Q: My target is a general stress protein from Bacillaceae: MQKIESVEQFEQLIESGDTFTLLKHSLTCPISQAAYEEYEKFTEENPDEKSYYLTVQDSRPLSTYIAEKYQVKHESPQAFLFHNKVVAWHASHWKITYNTLEKVTEEIK

The starting binder is a nanobody, numbered sequentially along its chain: EVQLVESGGGLVQPGRSLTLSCAASGFTLSDLGSGWYRQAPGKQRELVAAIEDGMISYADSVKGRFTISRDNAKNSIYLQMNSLRPEDTALYYCAALDTDTDQFYWGQGTQVTVSS

Folding the sequences together gives this model.
């Protein structure tokens, strides 16, 4: 999985038109650590999926930009599936699991 | 004041069962996310099980052996731990999340030791 930090990097992904996942990770939140581990497992077992993450501590302007653009309240941790340039799915906190990520990425195909 | 109080830990032999309890005060658990974490000596605290918005999550290492449940009348959550293994030895923490504020709360922990 690849870290992104800036609004410019994010908008390049959107403009590409690809389907991709994005995790908002918090370095200081114990729920986010569990979600990050589930996401890492997902990306390792699904190498053909385009998967990205940001850390809120490093990229707060990007985190805020996404919440405002797509009208999805910021939560930590939070995962997104972007498809056709819109948010197709999102989940927060303990709802971010390996099984959920596999299910939504398979269903979008 | 929000308080979470765990109980039910102890020393047990491998293959046996324990039930952990966590009583909450100062808020209503049905309005929050809640769950169990554990921390073995020298390791980071890790998620064991959680309930949020009717969804239940388990760590892969405990699936099929542990069951989380909630009793709203007692404002409590439980962890039924079956088929315990030495690697389940840890300090087990009750946790709650106020999903409106993202405020996270811990209990004091209850020790579970699985040894011959």
């Amino acid at each position: 999985m690849q870290k992104i930090e800036s609004v410019e990097q994010f908008e390049q992904l959107i403009e590409s038109g690809d389907t991709f996942t994005l995790l908002k990770h918090s370095l200081t939140c114990p729920i986010s650590q569990a979600a990050y581990e589930e996401y890492e497992k997902f990306t390792e077992e699904n190498p053909d999926e385009k998967s990205y993450y940001l850390t809120v501590q490093d990229s707060r302007p990007l985190s805020t930009y996404i919440a405002e653009k797509y009208q999805v309240k910021h939560e930590s941790p939070q995962a997104f599936l972007f498809h056709n340039k819109v948010v197709a799915w999102h989940a927060s906190h303990w709802k971010i699991t390996y099984n959920t990520l596999e299910k939504v990425t398979e269903e979008i195909k | 004041e929000v308080q979470l109080v765990e109980s039910g830990g102890g020393l047990v032999q491998p293959g046996r069962s324990l039930t952990l309890s966590c009583a909450a005060s100062g808020f209503t658990l049905s309005d929050l996310g809640s769950g169990w974490y554990r921390q073995a000596p020298g390791k980071q605290r890790e998620l064991v099980a959680a309930i949020e918005d009717g969804m239940i999550s388990y760590a892969d290492s405990v699936k099929g052996r542990f069951t989380i449940s909630r009793d709203n009348a007692k404002n409590s959550i439980y962890l039924q731990m079956n088929s315990l293994r030495p690697e389940d030895t840890a300090l087990y923490y009750c946790a709650a999340l106020d999903t409106d504020t993202d405020q996270f709360y811990w209990g004091q922990g209850t020790q579970v030791t699985v040894s011959s």

What does the site look like?

A: All structures and binding outcomes here are computed, not measured. The site centres on a target loop carrying H93, W94 and K95. Binder Y37, L47, A50, L97 and F104 surround target W94, while CDR2 meets target H93 and K95. CDR3 also reaches target P30, I31 and the loop from K73 to S76.

Q: Does G33Y in the binder improve recognition of the target?

A: No, predicted recognition worsens. G33 in CDR1 only grazes target W94, and the tyrosine mutant has no reliable bound pose. There may be too little room for a ring. The starting design remains the current lead.

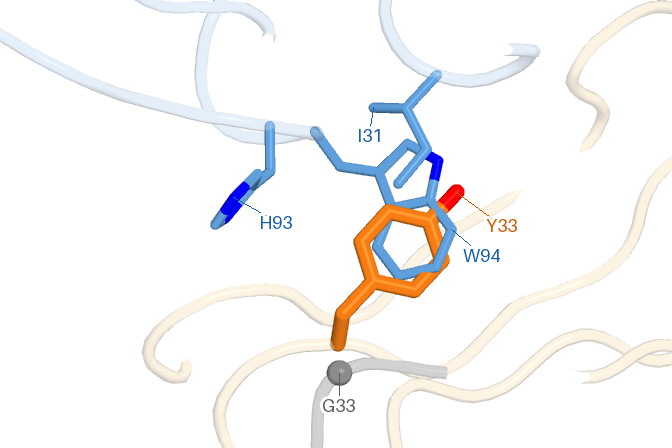
G33Y is overlaid on the earlier pose near target I31, H93 and W94, with the old side chain gray, the new one orange and target residues blue. These views use one predicted model apiece and draw its polar contacts as dashes; the text follows the consensus of the predictions, so the two can differ.

Q: If I drop T99Q from the panel, am I missing a better binder?

A: No, it is predicted to bind about the same, so T99 stays. Either side chain at this CDR3 position rests against target H93. Elsewhere, binder E52 gains packing against target W94, while binder D60 comes near the like-charged target E38.

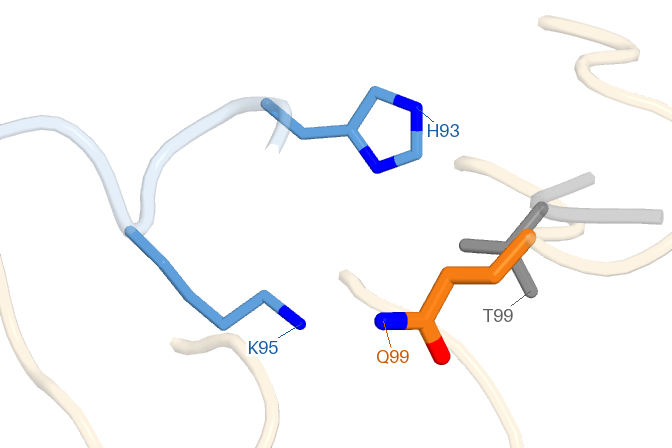
T99Q is shown with target H93 and K95.

Q: Is binding better after E52Y, or not?

A: It's worse in the prediction. E52 in CDR2 hydrogen-bonds to target H93 and the W94 backbone, and lies against H93 and K95. With tyrosine, the binder cannot be placed confidently, perhaps because a bulky ring cannot reproduce the carboxylate's bonds.

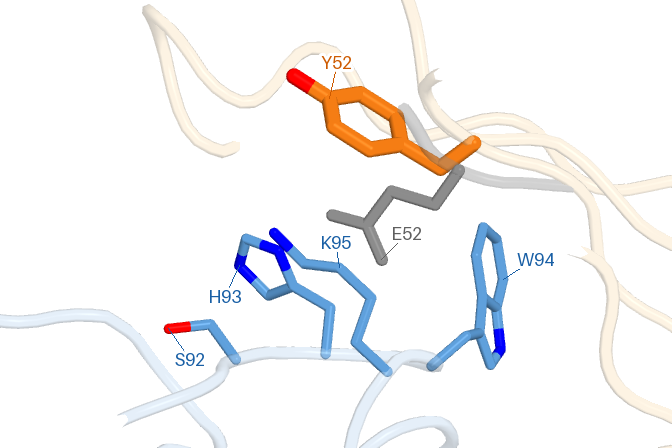
E52Y is overlaid on the earlier pose beside target S92, H93, W94 and K95.

Q: Before I put S34Y on the order sheet, does it hurt binding?

A: No, it is predicted to help, and this mutant becomes the current lead. Both serine and tyrosine at this CDR1 position merely brush target W94, so the contacts don't explain the gain.

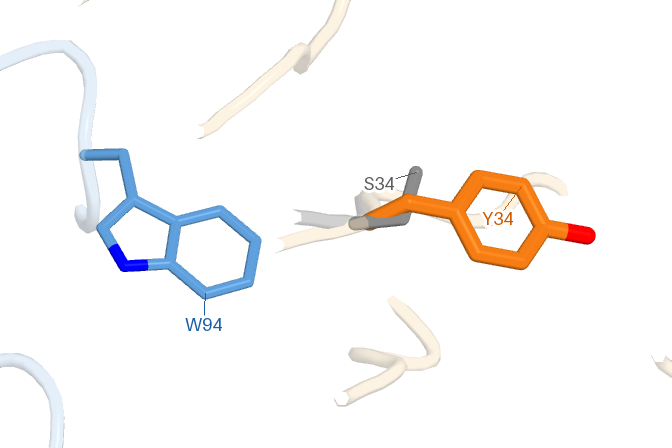
S34Y is shown with target W94.

Q: Does E52D confer improved recognition?

A: No, predicted recognition is far worse, and no dependable pose emerges. Aspartate keeps the charge but is one carbon shorter, which suggests that glutamate's reach matters for bonding to target H93 and the W94 backbone.

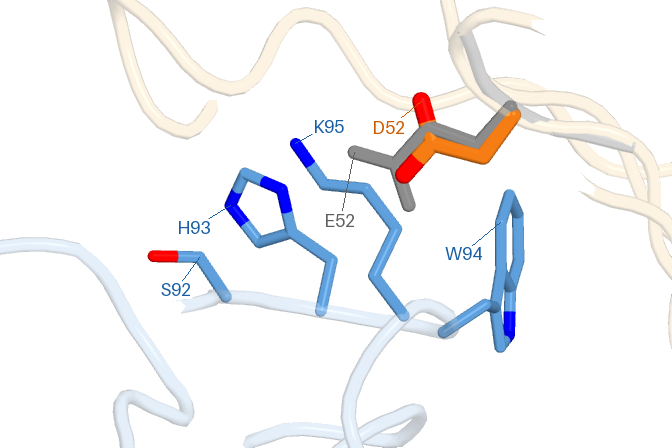
E52D is overlaid on the earlier pose beside target S92, H93, W94 and K95.

Q: Would leaving out Y34M mean missing a better binder?

A: No, modelled binding is about the same, and Y34 stays. Methionine, like tyrosine, makes only marginal contact with target W94. Whatever tyrosine offers over serine apparently doesn't require an aromatic ring.

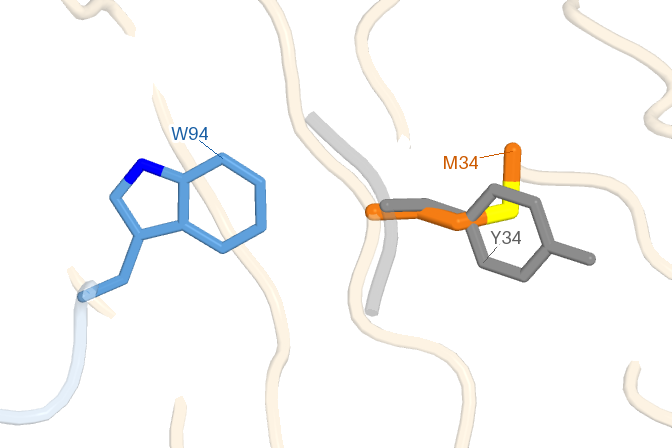
Y34M is shown with target W94.

Q: Is binding better after T99D?

A: No, it is predicted to be worse. In the current lead, T99 only skims target K73, E75 and H93. Aspartate puts a negative charge near target E75, although binder D102 is no longer close to that residue. Repulsion at the new spot is plausible, and fits the tolerance of uncharged glutamine.

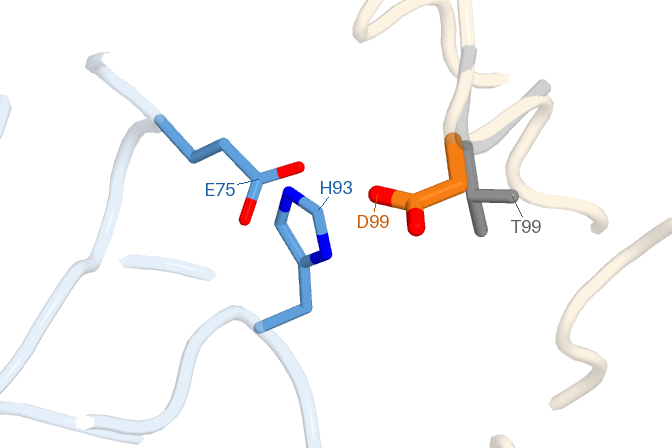
T99D is shown with target E75 and H93.

Q: Before I order D100N, does it hurt binding?

A: No, it's essentially neutral in the prediction, and D100 is retained. This CDR3 residue hydrogen-bonds to target K73 through its own backbone. Asparagine keeps that bond, which probably explains why losing the charge matters little.

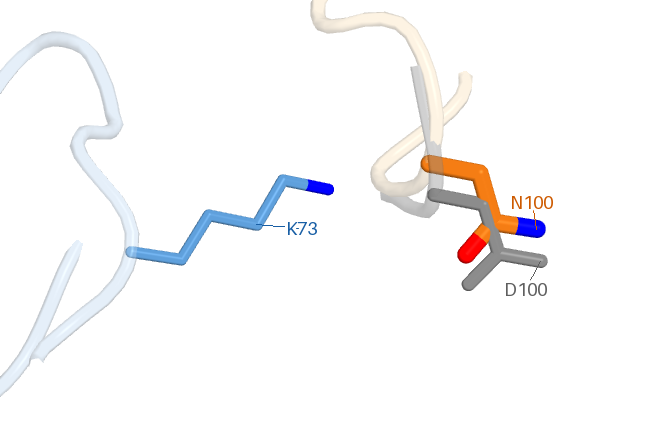
D100N is shown with target K73.

Q: Does L32F improve recognition of the target?

A: Yes, predicted recognition improves, and L32F joins S34Y in the current lead. Neither leucine nor phenylalanine at this CDR1 position touches the target consistently, so contacts offer no explanation. An effect on the loop's shape is only a possibility.

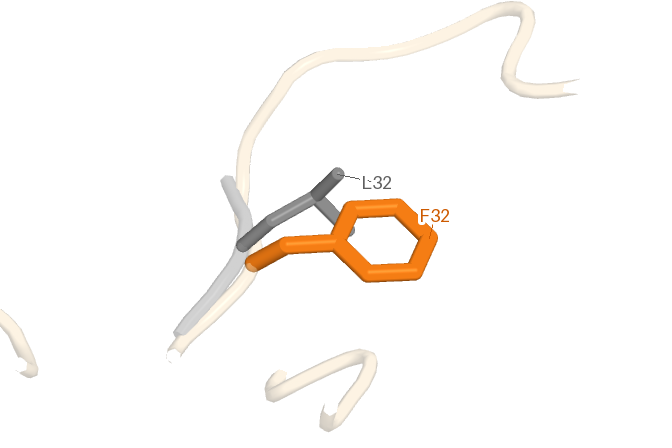
L32F is shown with no target residue close enough to draw.

Q: If I drop D102E, am I missing a better binder?

A: Yes, keep it; it is predicted to bind better and enters the current lead. D102 in CDR3 hydrogen-bonds to target H93 and the S76 backbone. Glutamate preserves both bonds and adds packing against target E75 and H93. Its extra carbon seems to give a snugger fit, even with the like charge of E75 still nearby.

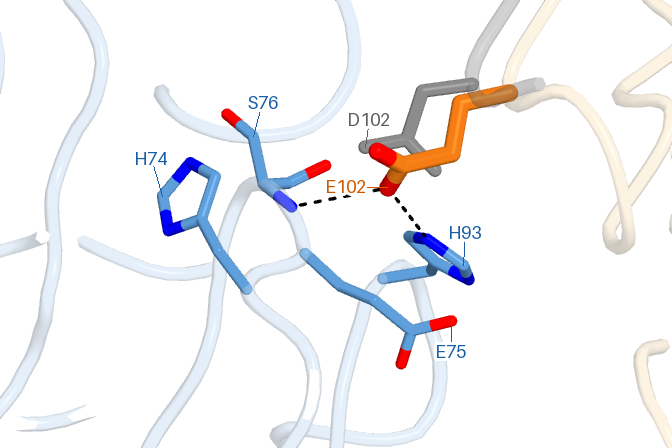
D102E is shown with target H74, E75, S76 and H93.

Q: Is binding better after F104W, or not?

A: Not better; the computed binding is worse. F104 in CDR3 nestles against target P30, I31 and W94. Tryptophan keeps the first two and reaches target C29, but gives up W94. The larger ring seems to trade a central contact for a less useful one.

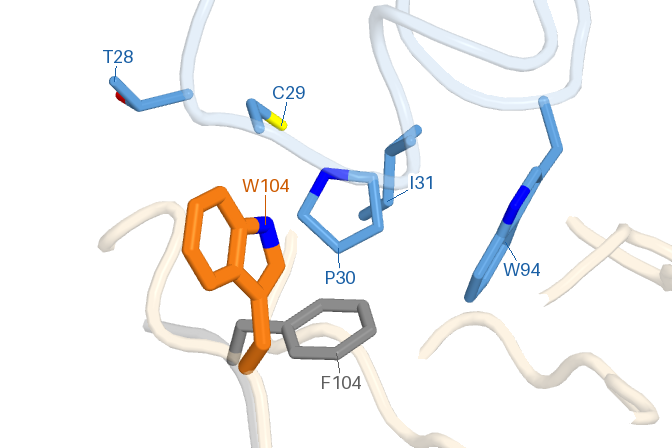
F104W is shown with target T28, C29, P30, I31 and W94.

Q: Before I order Y34M on top of L32F and D102E, does it hurt binding there?

A: No, it is again predicted to be essentially neutral. Either side chain has just a glancing contact with target W94, and the current lead keeps tyrosine.

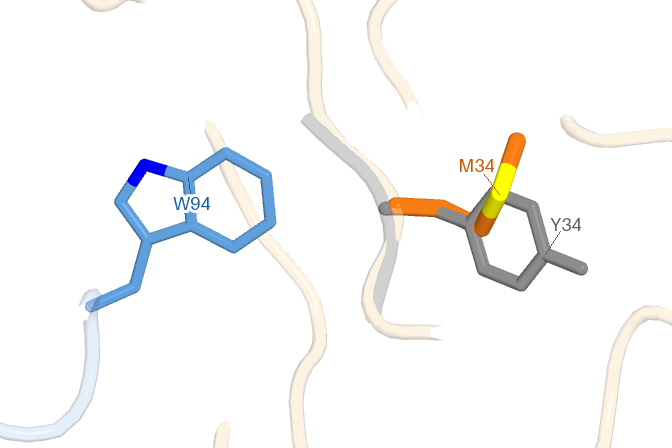
Y34M is shown beside target W94.

Q: Does G35L confer improved recognition?

A: No, predicted recognition falls sharply. G35 in CDR1 lightly touches target W94, and with leucine there is no trustworthy pose. Glycine's lack of a side chain may leave the space that the target's ring needs.

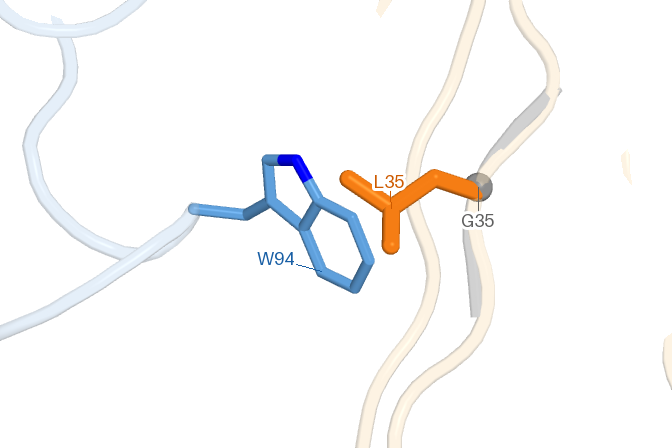
G35L is overlaid on the earlier pose beside target W94.

Q: Would cutting F104S from the panel cost me a better binder?

A: No, drop it; modelled binding declines. Serine gives up the packing against target P30, I31 and W94, and only grazes I31. Binder Y37 also loses a hydrogen bond to the target P30 backbone, though binder A95 gains contact with target W94. Together with F104W, this suggests that phenylalanine's size suits this hydrophobic patch.

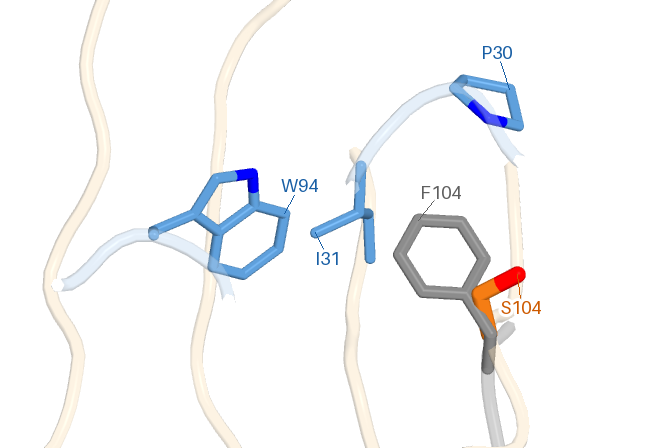
F104S is shown with target P30, I31 and W94.

Q: Is binding better after G35R, or not?

A: It's far worse in the prediction. Where glycine sits at the edge of target W94, arginine leaves the binder without a convincing pose. Since hydrophobic leucine and charged arginine both fare badly, bulk is the likely problem.

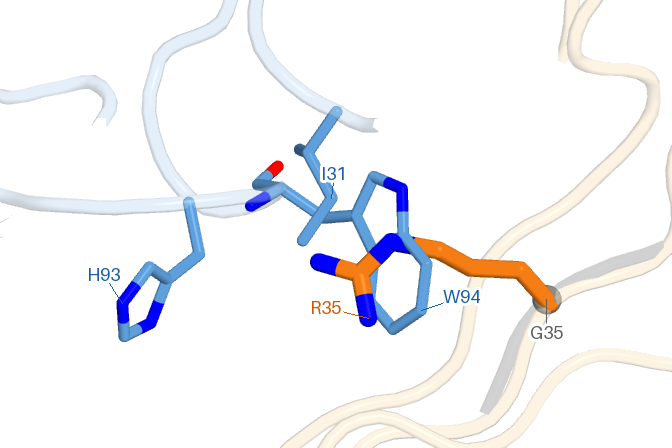
G35R is overlaid on the earlier pose beside target I31, H93 and W94.

Q: Before E52R goes on the order sheet, does it hurt binding?

A: Yes, predicted binding suffers badly, and the pose becomes uncertain. Arginine probably cannot replace glutamate's hydrogen bonds to target H93 and the W94 backbone, and it would bring positive charge near target K95. All the replacements here point to a need for both glutamate's length and its acid group.

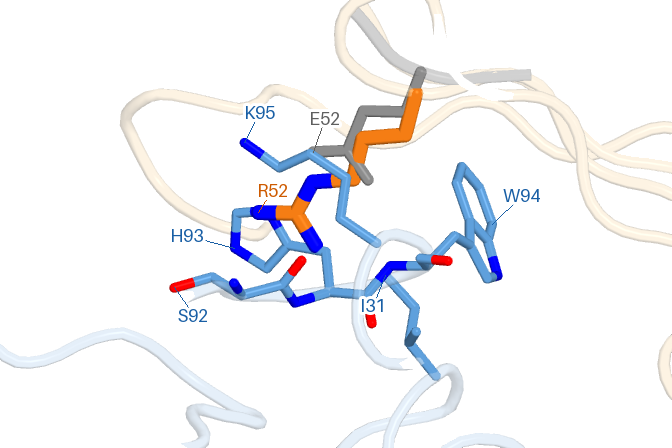
E52R is overlaid on the earlier pose beside target I31, S92, H93, W94 and K95.

Q: Which design ranks best overall?

A: The mutant combining L32F, S34Y and D102E: EVQLVESGGGLVQPGRSLTLSCAASGFTLSDFGYGWYRQAPGKQRELVAAIEDGMISYADSVKGRFTISRDNAKNSIYLQMNSLRPEDTALYYCAALDTDTEQFYWGQGTQVTVSS

Its predicted binding is far better than the starting design's, and its interface is modelled with confidence.

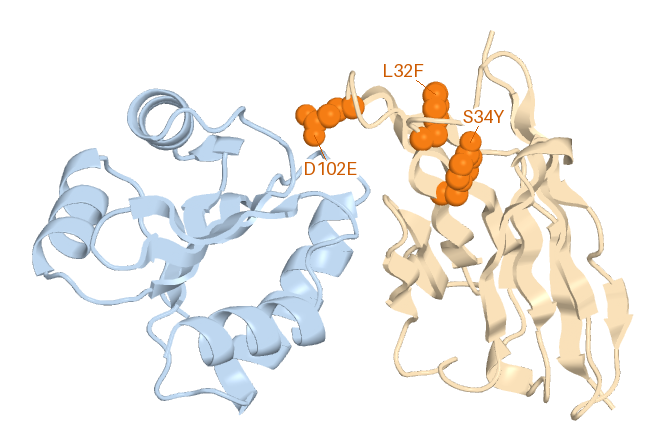
The whole final complex is shown with the target pale blue, the binder pale orange and the side chains changed by L32F, S34Y and D102E as orange spheres.

Q: So what does this target want from a binder?

A: The predictions favor a hydrophobic pocket around target W94, built from binder Y37, L47, A50, L97 and F104, with Y37 also supplying hydrogen bonds. Phenylalanine at binder position 104 spans target P30, I31 and W94, and binder W106 adds packing against P30.

Around that pocket, they favor glutamates at binder positions 52 and 102, each bonding to target H93 and to the target backbone. Binder D53 and D60 form salt bridges with target K95 and K41 respectively, though no edit tests them. In CDR1, phenylalanine is preferred at 32, and tyrosine or methionine serves at 34, for reasons the contacts don't reveal.

On the binder, the predictions argue against bulky replacements for G33 and G35, a shorter, aromatic or positive residue in place of E52, serine or tryptophan at 104, and an aspartate at 99 beside target E75.